# Reshaping a minibinder for a calcineurin-like phosphoesterase

The target was a calcineurin-like phosphoesterase domain-containing protein.

Target sequence: MMRIAAVGDIHLGTDSAGTFAPVVRGLAGCADVLLLAGDLTQHGLPAEADVVAAEVAGAPLPVIAVLGNHDYHSNAESEITAILTAAGVTVLEGTGTVVDVDGARLGIAGVKGFGGGFAGASGSDFGEPLMKAFVRHTKEVATRLRNALEALDCDTRVALTHYAPIPDTLIGERAEIYPFLGSYHLAEALDAGGAVLALHGHAHAGSERGSTAGGVPVRNVARPVIGKPCALYAVGSGAPAEGARTPAPSPAPAVDLAAPTAS

Starting minibinder sequence: MSEKEKYLSEEYMMEQFQSTMMELLRYMLKEAGKNPEKNEKILEEFKKFLKSIGVYDEEFFKRMERTVEKFDKQ

Co-folded model of the target and the binder:
């Protein structure tokens, strides 16, 4: 059984020193890998990536990331990747990596992803040639994810994206923007690539849990969705994938609906 | 505005649209570099569209072009 800590959309800025490092340190003995599901920086600035790098420096476990759309906002994504890589973060974009957890081999494949929409919810007025380009990019990104998953030499395959592969994890977002939050082609890549779990961010008003048509669990780990510093999941022999929450005493039953019982 | 209200605002929705359009612009810049005859017209129509809806930023585009040029030299 392999333990995965995950969070997306941490949006660190130049004023964020000390805000994430305690989370990373607290994972010692609690998780085998930390996955960052994109939007590590607020504005995609190298100075913000310096803060991210300092916050994860000396991490007690492998840190693996994809970039998100915010990490591209200043056209410095190559420099951001170099900064994070120098700090020991494995940054994935159509690639994968394998982590050894006590002899079990955990494969992570990742892409930032792209939009495109879901069944019955695509159809932008870009004109014929631009619509073809939009669709082509959507498919190319998903193909890169599938190929990266298939290329993993591992026992257990996990996918990491920023954009969403399914609409279930977008519930709570306004439907008008679903085509800009993900695409069903990513779900097809998960199923075809043999992923046993997929983690994404991006959809800040969405929901945590869903599954692909092929039964792959998908979890939206955007920080606003999980409501805590990171989520924990288990994969591998004998472990079902679960939405991670800090265990808490069971909340009061449905009797709490109309008003807070702690009033 | 609460965190939840922020993520349902019109401003947030426009940001998601803009981010997706900028990624498509980056993709089209790379494709036009690889095959200008096929893609240059599409790229120019896309720039015109972005300008027409007020999301075109000339400085941002110039930085993006420099990034694509560095990638093509590798």
């Amino acid at each position: 059984m392999m333990r995965i800590a995950a969070v997306g959309d941490i949006h660190l800025g130049t004023d964020s020193a000390g805000t994430f490092a305690p989370v990373v340190r607290g994972l010692a003995g609690c998780a085998d890998v930390l996955l960052l599901a994109g939007d590590l920086t607020q504005h995609g600035l190298p100075a913000e990536a310096d803060v991210v790098a300092a916050e994860v420096a000396g991490a007690p476990l492998p840190v693996i990331a994809v970039l998100g759309n915010h990490d591209y906002h200043s056209n410095a994504e190559s420099e951001i990747t170099a900064i994070l890589t120098a700090a020991g973060v494995t940054v994935l974009e159509g690639t994968g990596t394998v982590v050894d957890v006590d002899g079990a081999r955990l494969g992570i494949a990742g892409v930032k992803g792209f939009g495109g929409g879901f069944a019955g919810a695509s159809g932008s007025d870009f004109g014929e040639p631009l619509m073809k380009a939009f669709v082509r990019h959507t498919k190319e990104v998903a193909t890169r994810l599938r190929n990266a998953l298939e290329a993993l030499d591992c026992d257990t395959r996990v996918a990491l994206t920023h954009y969403a592969p399914i609409p279930d994890t977008l519930i709570g977002e306004r439907a008008e923007i679903y085509p800009f939050l993900g695409s069903y082609h990513l779900a097809e890549a998960l199923d075809a690539g043999g992923a046993v779990l997929a983690l994404h961010g991006h959809a800040h008003a969405g929901s945590e849990r869903g599954s692909t048509a092929g039964g792959v669990p998908v979890r939206n780990v955007a920080r606003p969705v999980i409501g805590k510093p990171c989520a924990l999941y288990a994969v591998g022999s004998g472990a079902p994938a679960e939405g991670a929450r800090t265990p808490a005493p069971s909340p009061a039953p449905a009797v709490d609906l109309a008003a807070p019982t702690a009033s | 505005m609460s965190e939840k209200e922020k993520y349902l605002s019109e401003e947030y929705m426009m940001e998601q649209f803009q981010s997706t359009m900028m990624e498509l612009l980056r993709y089209m810049l790379k494709e036009a570099g690889k095959n200008p005859e096929k893609n240059e017209k599409i790229l120019e129509e896309f720039k015109k569209f972005l300008k027409s809806i007020g999301v075109y930023d000339e400085e941002f585009f110039k930085r993006m072009e420099r990034t694509v040029e560095k990638f093509d030299k590798q």

Every structure and binding outcome described here was computed rather than measured.

## 1. Glu23Asp

Glu23, on the binder's second helix, formed a salt bridge with the target's Lys112 and rested against its Phe114. Shortening it to aspartate improved the modelled interface, and this variant became the working design. Asp23 kept those contacts and added hydrogen bonds to target Asn69 and Tyr163. Nearby, binder Thr20 gained a hydrogen bond to Tyr163, while binder Ser19 lost its bond to Asn69. The shorter side chain probably placed the same charge better among these polar partners.

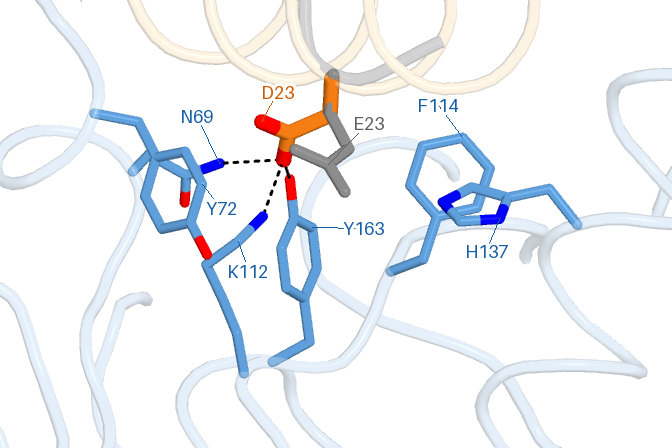
Glu23Asp is shown with the old side chain gray, the new one orange and target residues blue, including Asn69, Lys112, Phe114 and Tyr163. Dashes in these pictures mark polar contacts in a single prediction; the description keeps to bonds found in a majority of the models.

## 2. Phe46Trp

On the binder's third helix, Phe46 lay against target Leu130. Replacing it with tryptophan was predicted to weaken binding greatly, and the substitution was dropped. The variant could not be placed reliably on the target, so its contacts were unknown. One possibility is that the larger indole ring did not fit the available space.

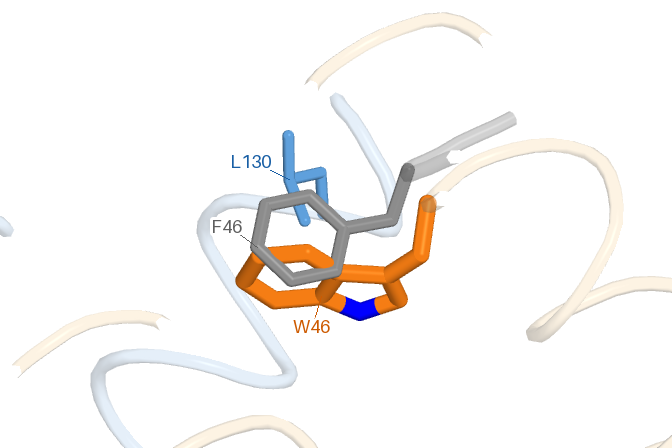
Phe46Trp is shown beside target Leu130, with the variant superimposed on the earlier design's pose.

## 3. Tyr27Phe

Binder Tyr27 hydrogen-bonded to target Arg136 and Glu140 and leaned on His137 and Glu140. With phenylalanine, which lacks only the hydroxyl, predicted affinity was lower, so tyrosine stayed. The new ring touched these same target residues and Ala133, but the hydrogen bonds were gone, as was the salt bridge from binder Arg26 to target Glu77. A new salt bridge between binder Glu31 and target Arg136 apparently could not make up for the hydroxyl.

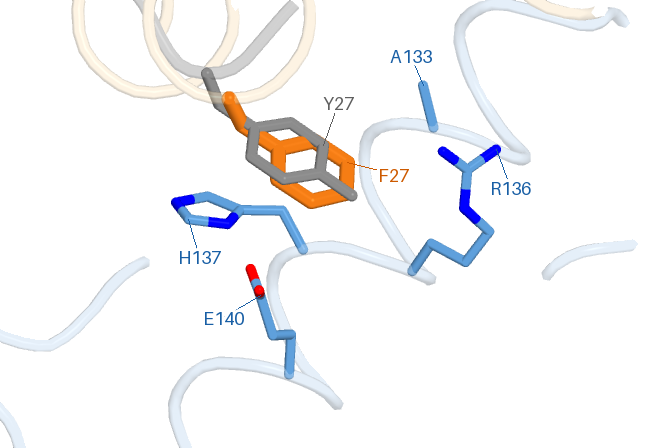
Tyr27Phe is shown with target Ala133, Arg136, His137 and Glu140.

## 4. Phe49Met

Phe49, on the binder's third helix, had no persistent target contact in the working design. Substituting methionine left predicted affinity essentially unchanged, and the variant was set aside. The flexible Met49 reached target Phe126, but this hydrophobic contact seemed to bring little net benefit.

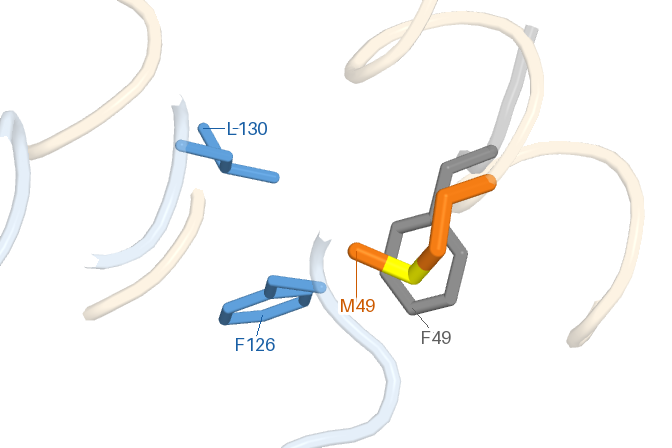
Phe49Met is shown with target Phe126 and Leu130.

## 5. Tyr12Val

Early in the binder's second helix, Tyr12 lay against target His204 and hydrogen-bonded to its backbone and to target Glu173. The modelled interface deteriorated when valine took its place, and tyrosine was retained. Val12 made no lasting contact with the target, and the binder's Tyr7 and Gln16 lost touch with target Ala205 and Ile177, respectively. Valine was probably too short to span the gap, and its side chain cannot form hydrogen bonds.

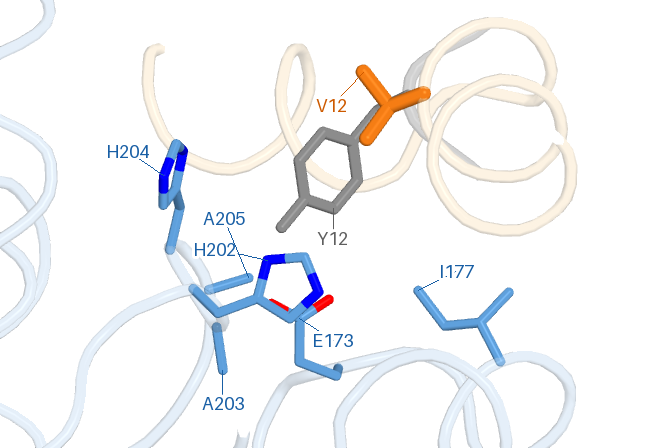
Tyr12Val is shown with target residues including Glu173, Ile177, His204 and Ala205.

## 6. Gln16Tyr

Binder Gln16 rested on the target's hydrophobic Ile177 and Leu181. Tyrosine here was predicted neither to strengthen nor to weaken binding appreciably, and it was not adopted. Tyr16 preserved those contacts, touched target His202 and hydrogen-bonded to the target backbone at His202 and His204. The contacts alone did not explain why this richer network gave no gain.

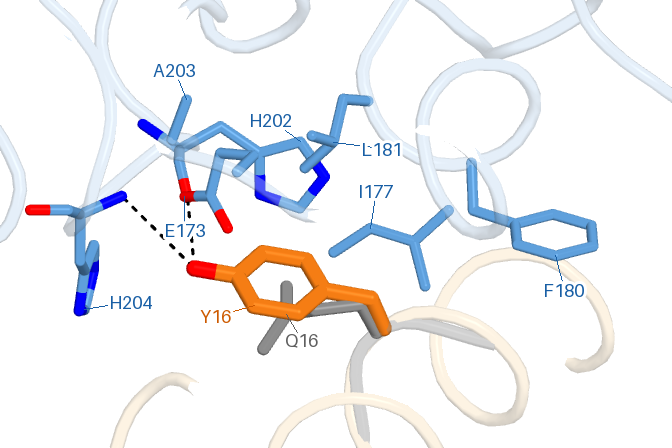
Gln16Tyr is shown with target residues including Ile177, Leu181, His202 and His204.

## 7. Met13Leu

Met13, on the binder's second helix, lay across target Arg174, Glu176 and Ile177. Exchanging it for leucine lowered predicted affinity, so the working design kept methionine. Leu13 still met Arg174 and Ile177 but no longer reached Glu176. Although both side chains are hydrophobic, the longer, unbranched methionine may have followed this surface more closely.

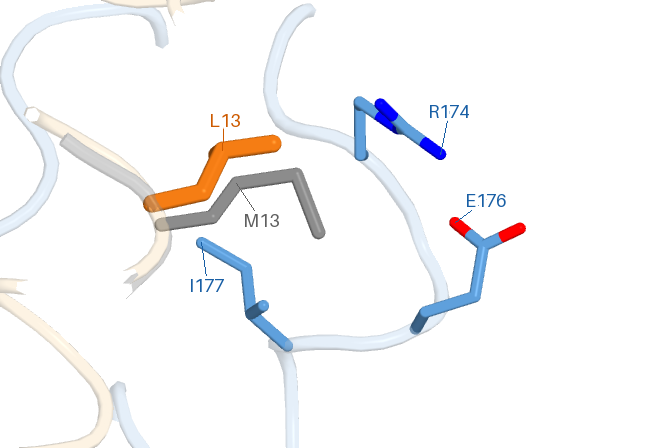
Met13Leu is shown with target Arg174, Glu176 and Ile177.

## 8. Tyr12Arg and Phe60Thr

This variant combined Tyr12Arg with Phe60Thr on the binder's fourth helix. Tyr12 had engaged target Glu173 and His204, while Phe60 had sat against target His73 and Asn75. Together the substitutions were predicted to weaken binding, and neither was carried forward.

Arg12 hydrogen-bonded to target His204 and the backbone of His202, but not to Glu173, despite their opposite charges. Thr60 only grazed Asn75. Hydrogen bonds from binder Thr20 to target Tyr163 and from binder Asp23 to target Asn69 also disappeared. Losing either aromatic ring could have been costly, and the paired change did not separate their effects.

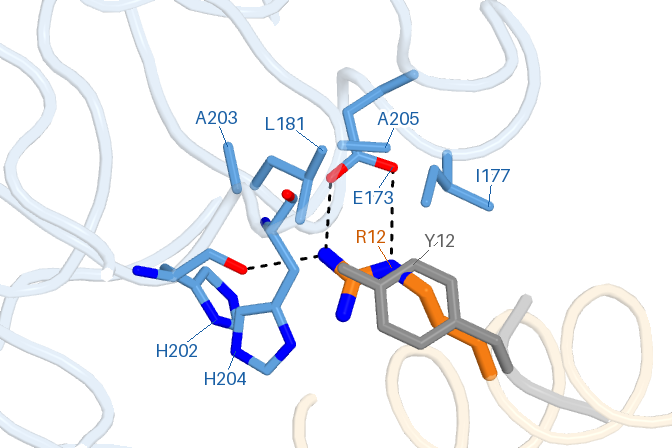
Tyr12Arg is shown with target residues including Glu173, His202 and His204.

## 9. Ile42Val

Ile42, on the binder's third helix, touched target Pro129. Trimming it to valine left the modelled interface about as good as before, and isoleucine remained. Val42 also touched Pro129, suggesting that the extra carbon of isoleucine contributed little.

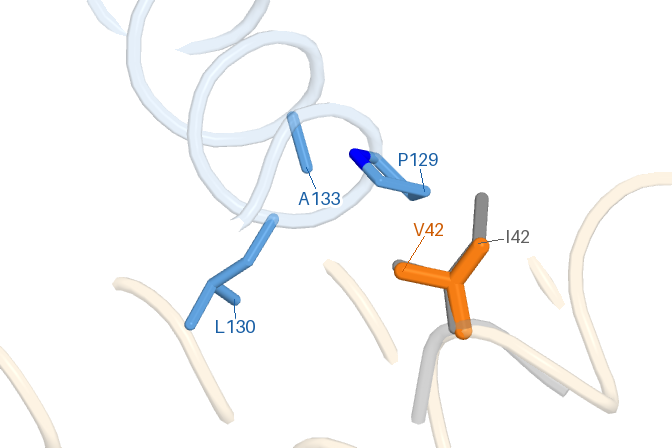
Ile42Val is shown with target Pro129, Leu130 and Ala133.

## 10. Gln16Ala

Alanine replaced binder Gln16, whose side chain lay on target Ile177 and Leu181. Predicted affinity held roughly steady, and the working design kept glutamine. Ala16 only brushed target Ile177, Phe180 and Leu181, and binder Asp23 lost its hydrogen bonds to target Asn69 and Tyr163. Since both tyrosine and alanine were tolerated, side-chain size at position 16 appeared to matter little.

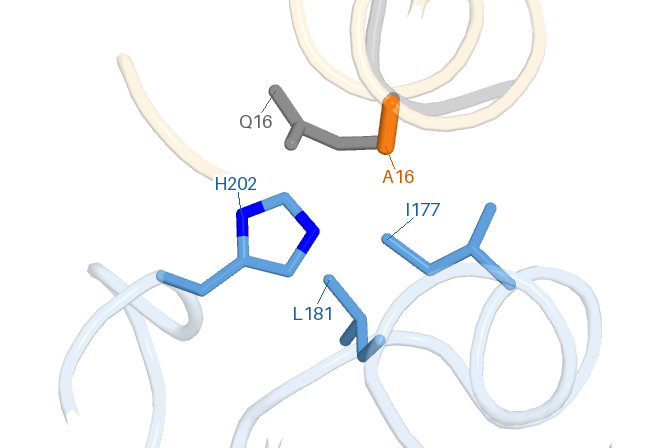
Gln16Ala is shown with target Ile177, Leu181 and His202.

## 11. Ser19Asp

Binder Ser19, one helical turn from Asp23, touched target Asn69 and hydrogen-bonded to target His73. With aspartate in its place, predicted affinity was higher, and the substitution joined Glu23Asp in the working design.

Asp19 fitted against both Asn69 and His73 and hydrogen-bonded to each. Binder Asp23 gained a hydrogen bond to target His137, although binder Tyr12 lost its hold on target His204 in this model. A carboxylate reaches farther than a serine hydroxyl and can accept hydrogen bonds on either oxygen, which probably suited the neighbouring amide and imidazole.

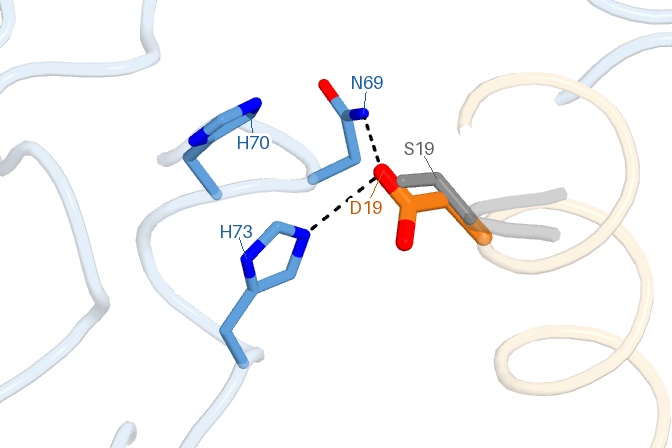
Ser19Asp is shown with target Asn69, His70 and His73.

## 12. Phe46Leu and Ile53Val

Phe46Leu and Ile53Val both made side chains on the binder's third helix smaller. Phe46 had contacted target Leu130, whereas Ile53 had no regular partner on the target. The modelled interface improved, and both substitutions entered the working design.

Leu46 still contacted Leu130, and Val53 likewise had no regular partner, so the contacts did not account for the gain. The smaller residues may have let the helix settle more comfortably, but neither substitution was tested alone, so neither could be given the credit.

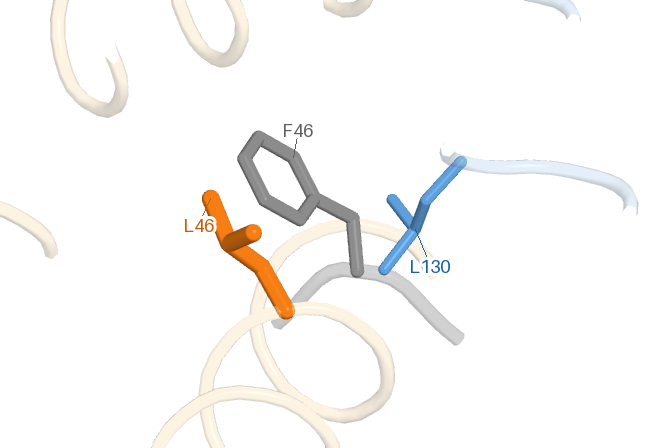
Phe46Leu is shown with target Leu130.

## 13. Lys47Glu and Phe49Leu

Lys47Glu reversed a charge on the binder's third helix, and Phe49Leu removed a nearby ring. Lys47 had no persistent target contact, while Phe49 now lay against target Phe126 and Leu130. The pair made little difference to predicted affinity and was not kept.

Glu47 did not engage the target, and Leu49 retained only Leu130. Among other shifts, binder Glu31 gained a salt bridge to target Arg136, while binder Thr20 lost its hydrogen bond to the backbone of target Phe180. From this variant alone, the substitutions could have been either individually neutral or mutually cancelling.

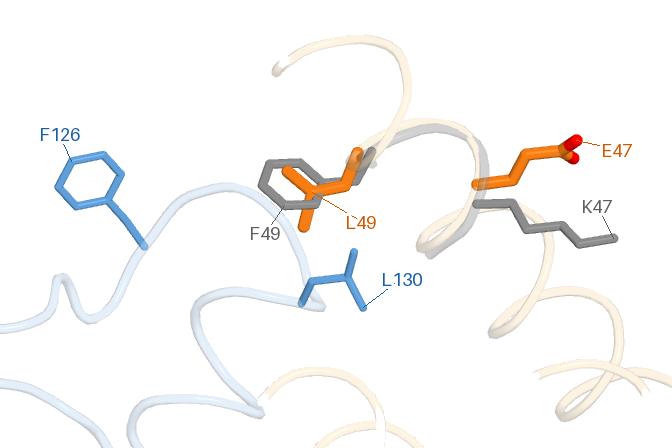
Phe49Leu and Lys47Glu are shown with target Phe126 and Leu130.

## 14. Lys47Glu

Binder Lys47, which lacked a lasting partner on the target, was changed to glutamate on its own. The modelled interface was about as favorable as before, and lysine stayed. Glu47 found no partner either, although the salt bridge between binder Glu31 and target Arg136 appeared again. The charge at position 47 seemed unimportant to the interface.

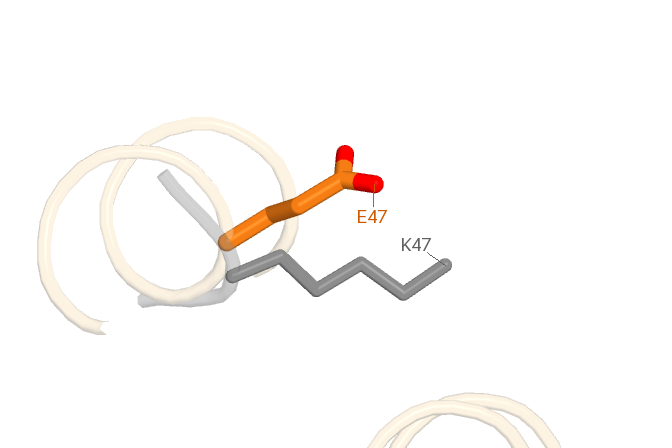
Lys47Glu is shown with no target residue close enough to be drawn.

## 15. Phe49Leu

Binder Phe49, in contact with target Phe126 and Leu130, was changed to leucine on its own. Predicted affinity was much the same, so the working design stood. Leu49 kept Leu130 and lost Phe126, while binder Met13 reached target Glu176 and binder Glu31 paired with target Arg136. Both halves of variant 13 thus appeared neutral, and, as the earlier methionine had suggested, position 49 did not seem to need a ring.

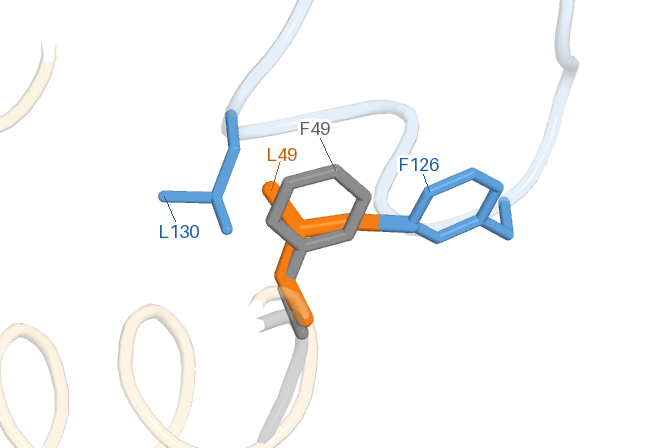
Phe49Leu is shown with target Phe126 and Leu130.

## The resulting design

The best design overall was variant 12, carrying Ser19Asp, Glu23Asp, Phe46Leu and Ile53Val. Its predicted affinity was far higher than that of the starting design, and its interface was modelled with confidence.

Final sequence: MSEKEKYLSEEYMMEQFQDTMMDLLRYMLKEAGKNPEKNEKILEELKKFLKSVGVYDEEFFKRMERTVEKFDKQ

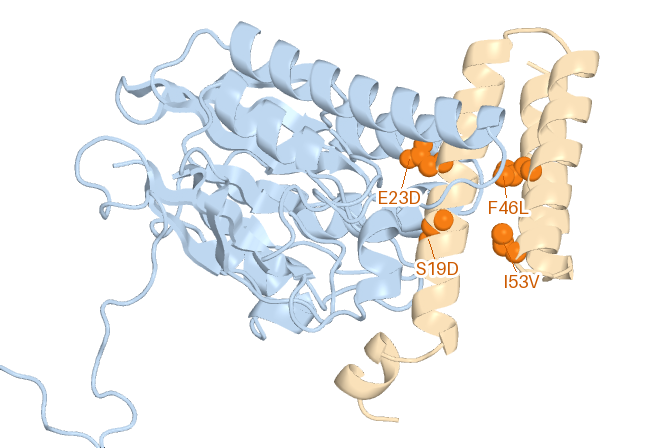
The whole final complex is shown with the target pale blue, the binder pale orange and the side chains that differ from the start as orange spheres.

## What this target wants from a binder

The predictions favored an interface carried mainly by the binder's second helix. Aspartate was preferred to serine at position 19, facing target Asn69 and His73, and to glutamate at position 23, facing target Lys112. Around them, binder Phe17, Thr20, Met21 and Leu24 covered the target's aromatic Phe114, Phe134 and Phe180, although those positions were never varied. On either side, the models favored hydrogen-bonding tyrosines at position 12, near target Glu173 and His204, and at position 27, near target Glu140, along with a flexible methionine at position 13.

On the third helix, the predictions favored leucine at position 46 against target Leu130, in combination with valine at position 53. Binder positions 16, 42, 47 and 49 tolerated the substitutions tried without benefiting from them. The models argued against tryptophan at 46, valine at 12, leucine at 13, removal of the hydroxyl at 27, and the pairing of arginine at 12 with threonine at 60.